The starting design was an antibody Fv directed at a CPCC family cysteine-rich protein from Bacillales.

Target: MQREKCPCCGFPTLDERGGYDICELCNWEDDGQDDLYADEVWGGPNGDYSLTEARRNFNKHLIMYRDNINILSQTDKKLKPKRS

Starting design: VH: EVQLQESGPSLVKPSQTLSLTCSVTGDSVSRHEWSWIRKFPGNKLEYMGYIDYDGDTAYHPSLKSRISITRDTSKNQYYLQLNSVTTEDTATYYCARDYGKYWGQGTSVTVSS VL: DIVLTQSPATLSVTPGDSVSLSCRASQSVNRALHWYQQKSHESPRLLIKYIDVLLSGIPSRFSGSGSGTDFTLSINSVETEDFGMYFCQQDNSDQITFGGGTKLEIK

The two are predicted to dock like this:
Amino acid sequence: MQREKCPCCGFPTLDERGGYDICELCNWEDDGQDDLYADEVWGGPNGDYSLTEARRNFNKHLIMYRDNINILSQTDKKLKPKRS
Amino acid sequence: EVQLQESGPSLVKPSQTLSLTCSVTGDSVSRHEWSWIRKFPGNKLEYMGYIDYDGDTAYHPSLKSRISITRDTSKNQYYLQLNSVTTEDTATYYCARDYGKYWGQGTSVTVSS
Amino acid sequence: DIVLTQSPATLSVTPGDSVSLSCRASQSVNRALHWYQQKSHESPRLLIKYIDVLLSGIPSRFSGSGSGTDFTLSINSVETEDFGMYFCQQDNSDQITFGGGTKLEIK
Repeated sequence: MQREKCPCCGFPTLDERGGYDICELCNWEDDGQDDLYADEVWGGPNGDYSLTEARRNFNKHLIMYRDNINILSQTDKKLKPKRS
Repeated sequence: EVQLQESGPSLVKPSQTLSLTCSVTGDSVSRHEWSWIRKFPGNKLEYMGYIDYDGDTAYHPSLKSRISITRDTSKNQYYLQLNSVTTEDTATYYCARDYGKYWGQGTSVTVSS
Repeated sequence: DIVLTQSPATLSVTPGDSVSLSCRASQSVNRALHWYQQKSHESPRLLIKYIDVLLSGIPSRFSGSGSGTDFTLSINSVETEDFGMYFCQQDNSDQITFGGGTKLEIK
């Protein structure tokens, strides 16, 4: 089965779009957002991150989060932001 | 398609521990968030808590002292334990994926002496 | 706690009527407001996620609208299979909450 591209990082890490799969590369949880609403904070599983911000963070340090936690992820458990 | 099925006792005595199992097919409990939600008599829904893909839990503050949600990835199941139950815990208990986006069929639990 | 207040508690209608159900949040929930239907002897079913995103297989007569704290579920031309309970839910915060429900019943 061909895997779907994560809307945050662009890699084929999802089984389906909008199914709440968690991308193992960037940690984005796919709630169905895409370009149309990318600048909005949807809330829910991705907290106060918009898709636009998550994309920017991935391009900067290879994970959706504001902090440079990607350096820690090789030996550390995945960090999940607190819901606001 | 993901399917969730609750199992456990239908009658529990006050002060005992309620233990429920959710069996999951069509998905892995090591992915997503997996929830317990209950519906009281009178149609009030209460979100009890979840276990996430990392095994971390979050619980409703009113239940935090007596609730435990755990999982067994080899059996593809997750569990609810609710200690020190009272008659106010009588409800239909549901397992659910992603905070209630997918629901099991529910299991009715009566707490009565 | 984010309190979701649904009104009316009961809405009695004839098939073919159009209706609107209200859900108000005690504070902003961003777009994290979802609508569920629960018919007698069934589990809740997600109808609409994130205010206005209709789930696959849900009839187009259902729609959602609103923002921030004030949300509406609309049913255009109610059908007999639509009678039952309707709940709103927010998952914007760690304390996920449901509204008290609106019962849609036949007049």

Numbering is sequential along each chain. H: and L: mark the heavy and light chains, and target residues have no prefix. All structures and changes in binding described here were predicted, not measured.

The heavy chain sat over a target strand, with H:H32 hydrogen-bonded to Y20 and D21, H:K101 against Y20 and H:R31 salt-bridged to D15 and D21. H:Y99 reached R83. The light chain held a target loop, where L:R31 and L:A32 paired their backbones with that of W42 and L:Y50 lay against W42 and D31. This design was the first template, the best so far on which each step's substitutions were made.

## Step 1: H:R31Y and L:K49M

Predicted binding deteriorated after H:R31Y and L:K49M. The variant could not be placed reliably on the target. Tyrosine could not replace the salt bridges of H:R31, nor methionine the hydrogen bonds from framework residue L:K49 to the G18 and D31 backbones. Losing positive charge beside this acidic surface probably hurt.

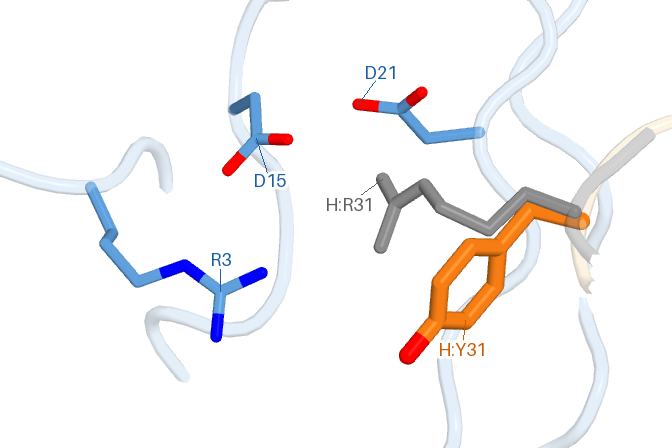
H:R31Y overlaid on the template's pose near R3, D15 and D21, with the old side chain gray, the new one orange and target residues blue. Here and below, any dashes link polar atoms that lie close in one sampled model; a bond that most other predictions lack is treated as absent in the text.

## Step 2: H:H32A, H:R97K and L:D91K

Versus the template, the variant with H:H32A, H:R97K and L:D91K was expected to bind worse. Its pose was uncertain. Alanine removed the ring that had engaged Y20 and D21, lysine shortened the side chain bonded to the G19 backbone, and L:D91K reversed a charge near R83. Any of these could have contributed.

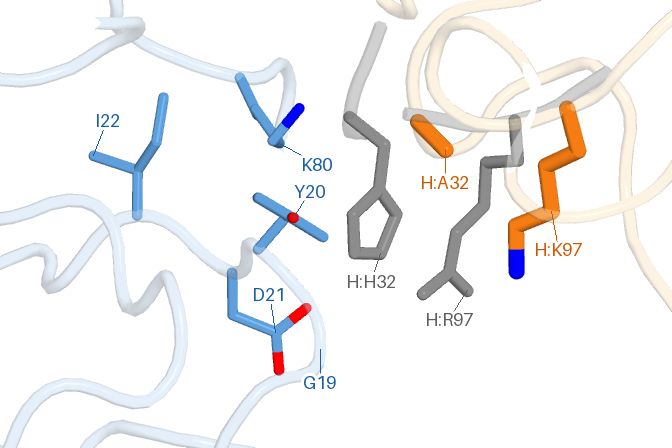
H:H32A and H:R97K with G19, Y20, D21 and I22.

## Step 3: L:R31Y and L:Y50I

Modelled engagement of the target waned with L:R31Y and L:Y50I. No dependable pose emerged. Both original residues had rested against W42, so giving up the L:R31 salt bridge to E40 and the broad L:Y50 ring together may have loosened the hold on that loop.

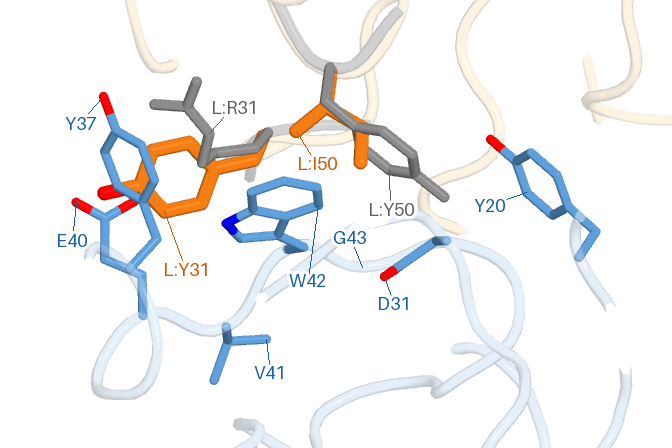
L:R31Y and L:Y50I overlaid on the template's pose near D31, E40 and W42.

## Step 4: H:K101M and L:N92V

The computed effect of H:K101M and L:N92V on binding was negative. H:K101 had leaned on Y20, while L:N92 had only grazed G43 and G44. Both replacements were less polar, but without a trustworthy pose the cause remained unclear.

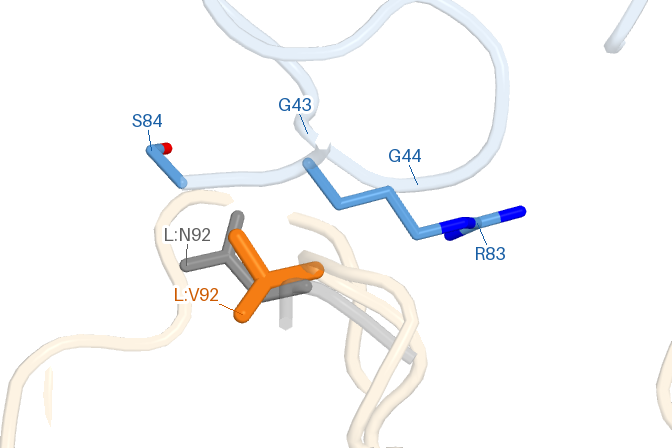
L:N92V overlaid on the template's pose near G43 and G44.

## Step 5: H:D54G, L:Y50V and L:D91N

After H:D54G, L:Y50V and L:D91N, predicted binding deteriorated. The placement was again doubtful. Of the three original residues, only L:Y50 had made substantial contact, so a valine too small to span D31 and W42 was a plausible cause.

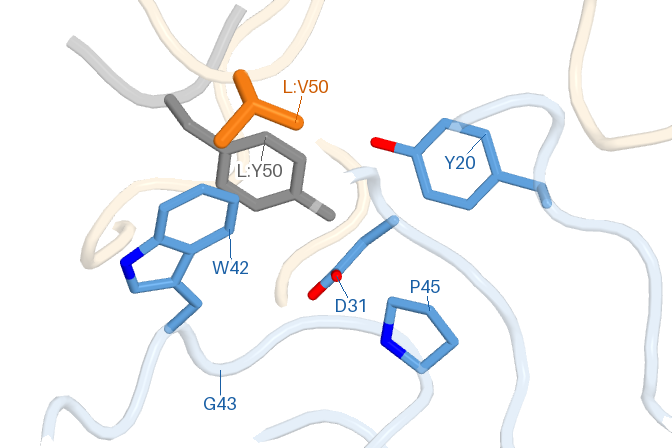
L:Y50V with Y20, D31 and W42.

## Step 6: L:K49R and L:V53Q

Against the template, L:K49R with L:V53Q was predicted to bind far better. Arginine lost lysine's bond to the D31 backbone but kept the one to G18, lay against G18 and Y20, and hydrogen-bonded to Y20. Its flat guanidinium group can pack and donate hydrogen bonds at once. In CDR-L2, the longer glutamine settled against W42, which valine had scarcely reached. Either could explain the gain, and both entered the template.

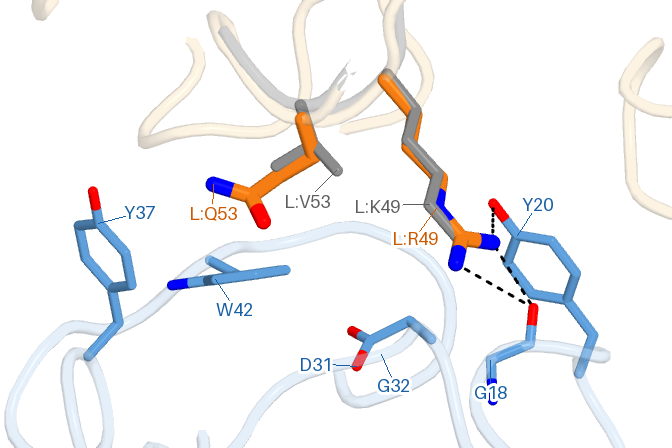
L:K49R and L:V53Q with G18, Y20, D31 and W42.

## Step 7: H:K101M, L:L54S and L:S93G

Computed engagement waned sharply with H:K101M, L:L54S and L:S93G. The variant had no reliable pose. Only H:K101 had been in steady contact with the target, at Y20, and the contacts did not explain so large a loss.

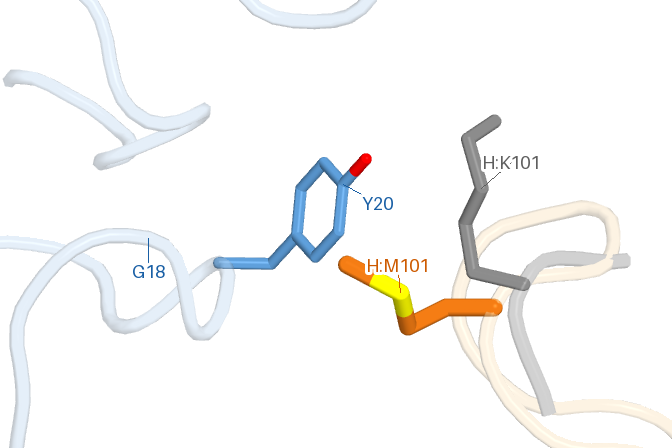
H:K101M overlaid on the template's pose near G18 and Y20.

## Step 8: H:D54S and L:S93G

The predicted effect of H:D54S and L:S93G was roughly neutral. H:D54 had merely brushed K77 and L79, and neither new residue held a contact. Hydrogen bonds appeared from H:Y53 to N27 and between the L:D91 and G44 backbones, without evident benefit. The template stayed.

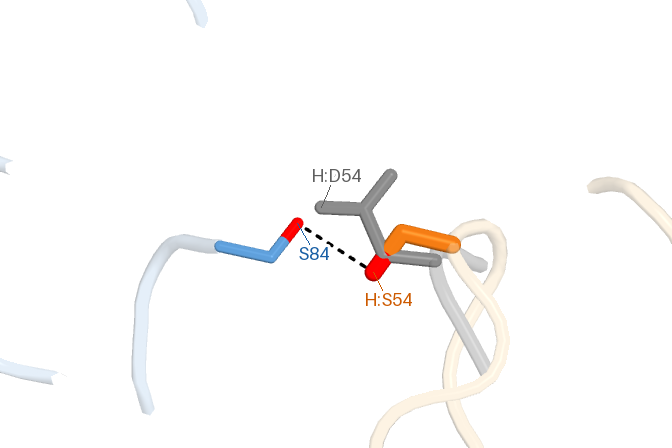
H:D54S near S84, with the previous binder overlaid on the new pose.

## Step 9: H:D98T and L:I96F

Modelled binding improved greatly after H:D98T and L:I96F. In CDR-H3, H:D98 had touched Y20 but sat close to the likewise negative E29. Threonine made no steady contact and presumably relieved the repulsion. In CDR-L3, phenylalanine reached R83 where isoleucine had not, offering the aromatic face that arginine often favors.

H:Y99 also gained packing with Y20 and P45, although the H:R31–D21 salt bridge and the contacts of H:K101 and L:R49 with Y20 were weakened or lost. The pair was carried forward, with the credit undivided.

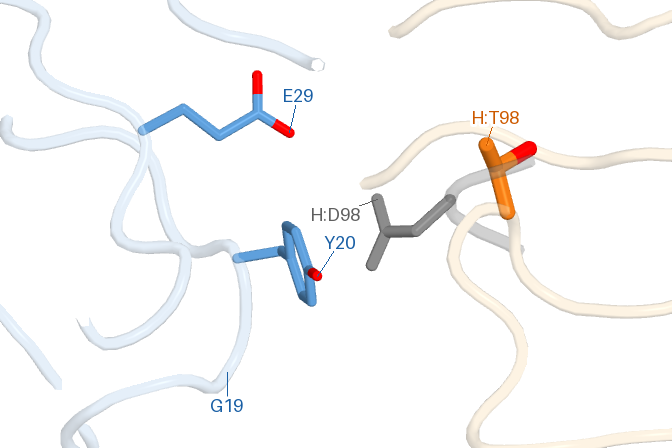
H:D98T with G19, Y20 and E29.

## Step 10: H:K101P and L:S93G

Relative to the template, H:K101P with L:S93G was expected to bind worse. Both positions had only marginal contacts, and these disappeared. R83 also lost a hydrogen bond with L:D91 and packing with L:D94. Proline restricts a backbone and glycine frees it, so altered loop shapes may have been responsible.

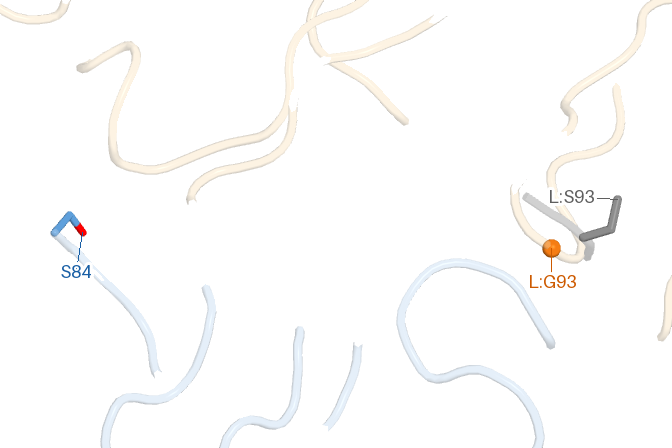
L:S93G beside S84.

## Step 11: H:K101M, L:L54S and L:D94N

Predicted engagement intensified with H:K101M, L:L54S and L:D94N. Methionine nestled against G19 and Y20, whereas lysine had by then only skimmed E16. L:N94 stayed against R83 without aspartate's salt bridge, and position L:54 remained out of contact. H:R97 and L:R49 regained hydrogen bonds to G19 and Y20, while H:D54 let go of K78 and L79 and L:Y50 lost a bond to D31.

All three joined the template. H:K101M had featured in the losses of steps 4 and 7, so its value apparently depended on the surrounding residues.

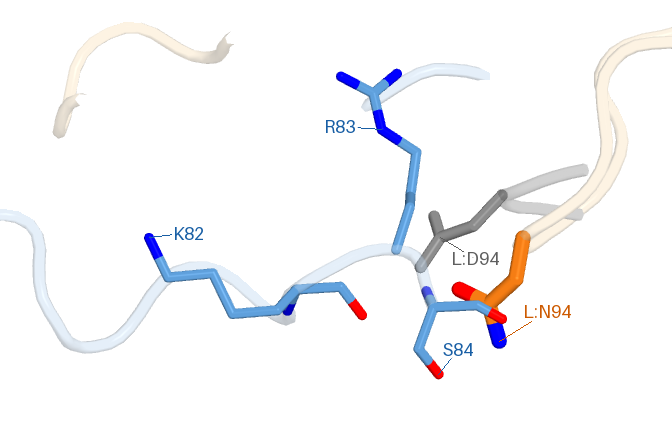
L:D94N with K82, R83 and S84.

## Step 12: H:Y50D, L:Y50M and L:N94Y

The modelled effect of H:Y50D, L:Y50M and L:N94Y was strongly negative. H:Y50 had lain against R83 and bonded to its backbone, but aspartate made no lasting contact despite its complementary charge. L:Y94 left R83 for P45, K80 and P81. L:M50 still touched D31 and W42, which suggested that stripping support from R83 was the greater cost.

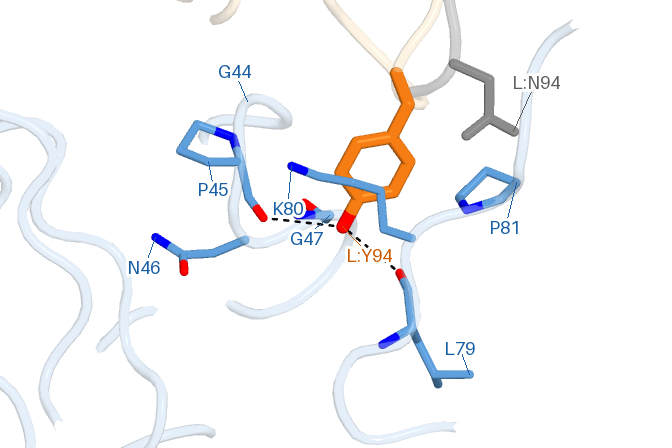
L:N94Y with P45, K80 and P81.

## Step 13: H:H32R, H:A58Y and L:R49K

Computed binding deteriorated after H:H32R, H:A58Y and L:R49K. H:R32 turned histidine's hydrogen bond with D21 into a salt bridge and bonded to the G19 and Y20 backbones, while H:Y58 reached K77. L:K49 recovered its bond to D31 but lost arginine's packing with G18 and bond to Y20. That loss may have outweighed the additions, consistent with step 6.

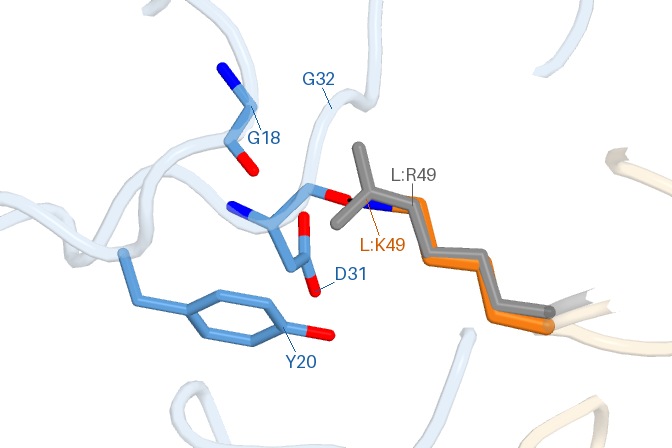
L:R49K with G18, Y20 and D31.

## Step 14: H:M101S and L:R31W

Versus the template, H:M101S with L:R31W was predicted to bind worse. Serine fell short of G19 and Y20. Tryptophan preserved the packing with Y37, E40 and W42 and the backbone pairing, but could not form a salt bridge to E40. Either loss could account for the decline.

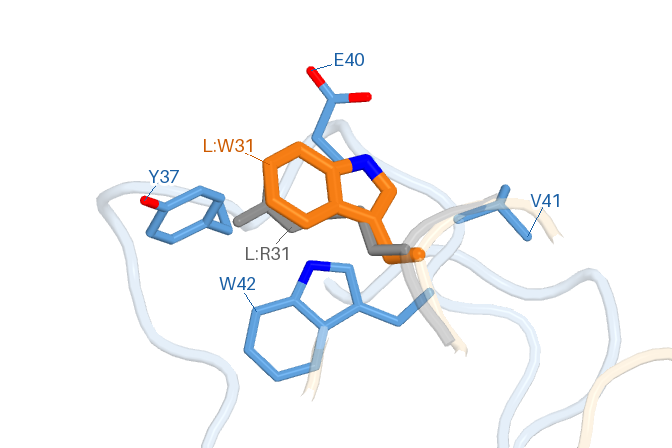
L:R31W with Y37, E40 and W42.

## Step 15: H:R31S and H:D54I

Modelled engagement persisted about unchanged with H:R31S and H:D54I. Serine gave up the salt bridge to D15, and isoleucine exchanged a glancing contact with K77 for one with R83. The bridge thus seemed dispensable in this setting. The template was retained.

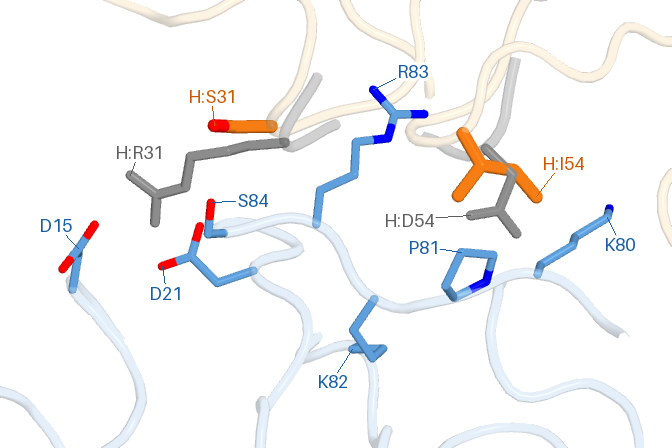
H:D54I and H:R31S with D15, D21 and R83.

## Step 16: H:D54K and H:M101W

The expected effect of H:D54K and H:M101W on binding was negative. Tryptophan kept contact with Y20 but not G19, perhaps fitting less well than flexible methionine. H:K54 made no steady contact, and its positive charge may have been unwelcome near the target's lysine-rich tail.

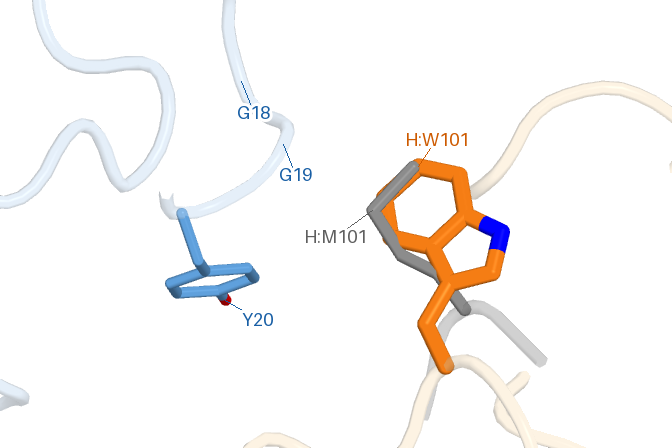
H:M101W with G18, G19 and Y20.

## The final design

The best design came from step 11 and was predicted to bind far better than the start, with a confidently modelled interface. It carried H:D98T, H:K101M, L:K49R, L:V53Q, L:L54S, L:D94N and L:I96F.

Final design: VH: EVQLQESGPSLVKPSQTLSLTCSVTGDSVSRHEWSWIRKFPGNKLEYMGYIDYDGDTAYHPSLKSRISITRDTSKNQYYLQLNSVTTEDTATYYCARTYGMYWGQGTSVTVSS VL: DIVLTQSPATLSVTPGDSVSLSCRASQSVNRALHWYQQKSHESPRLLIRYIDQSLSGIPSRFSGSGSGTDFTLSINSVETEDFGMYFCQQDNSNQFTFGGGTKLEIK

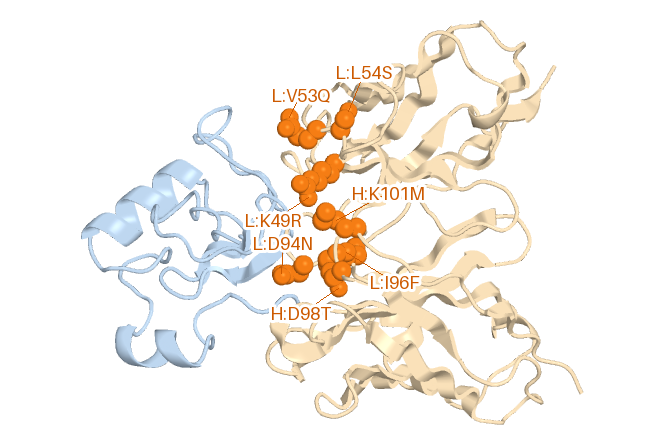
The final complex, with the target pale blue, the binder pale orange and side chains that differ from the start as orange spheres.

## What the target wants

The predictions favored a binder that held three patches, although no substitution was tested alone. From G18 to D21, they favored hydrogen-bonding side chains at L:R49, H:R97 and H:H32, nonpolar packing from H:Y99 and H:M101, and an uncharged residue at H:98 near E29.

Around W42, they favored the backbone pairing of L:R31 and L:A32, a positive charge facing E40, the broad ring of L:Y50 and the reach of L:Q53. At the tail, they favored surrounding R83 with the aromatic H:Y50, H:Y99 and L:F96, alongside L:N94. Acidic H:E33 paired with R83, and H:D52 and H:D56 with K82.

The predictions disfavored variants that withdrew packing from R83, replaced L:Y50 with an aliphatic residue, removed the charge of L:R31, or put proline, serine or tryptophan at H:101. Extra contacts alone did not ensure a predicted gain.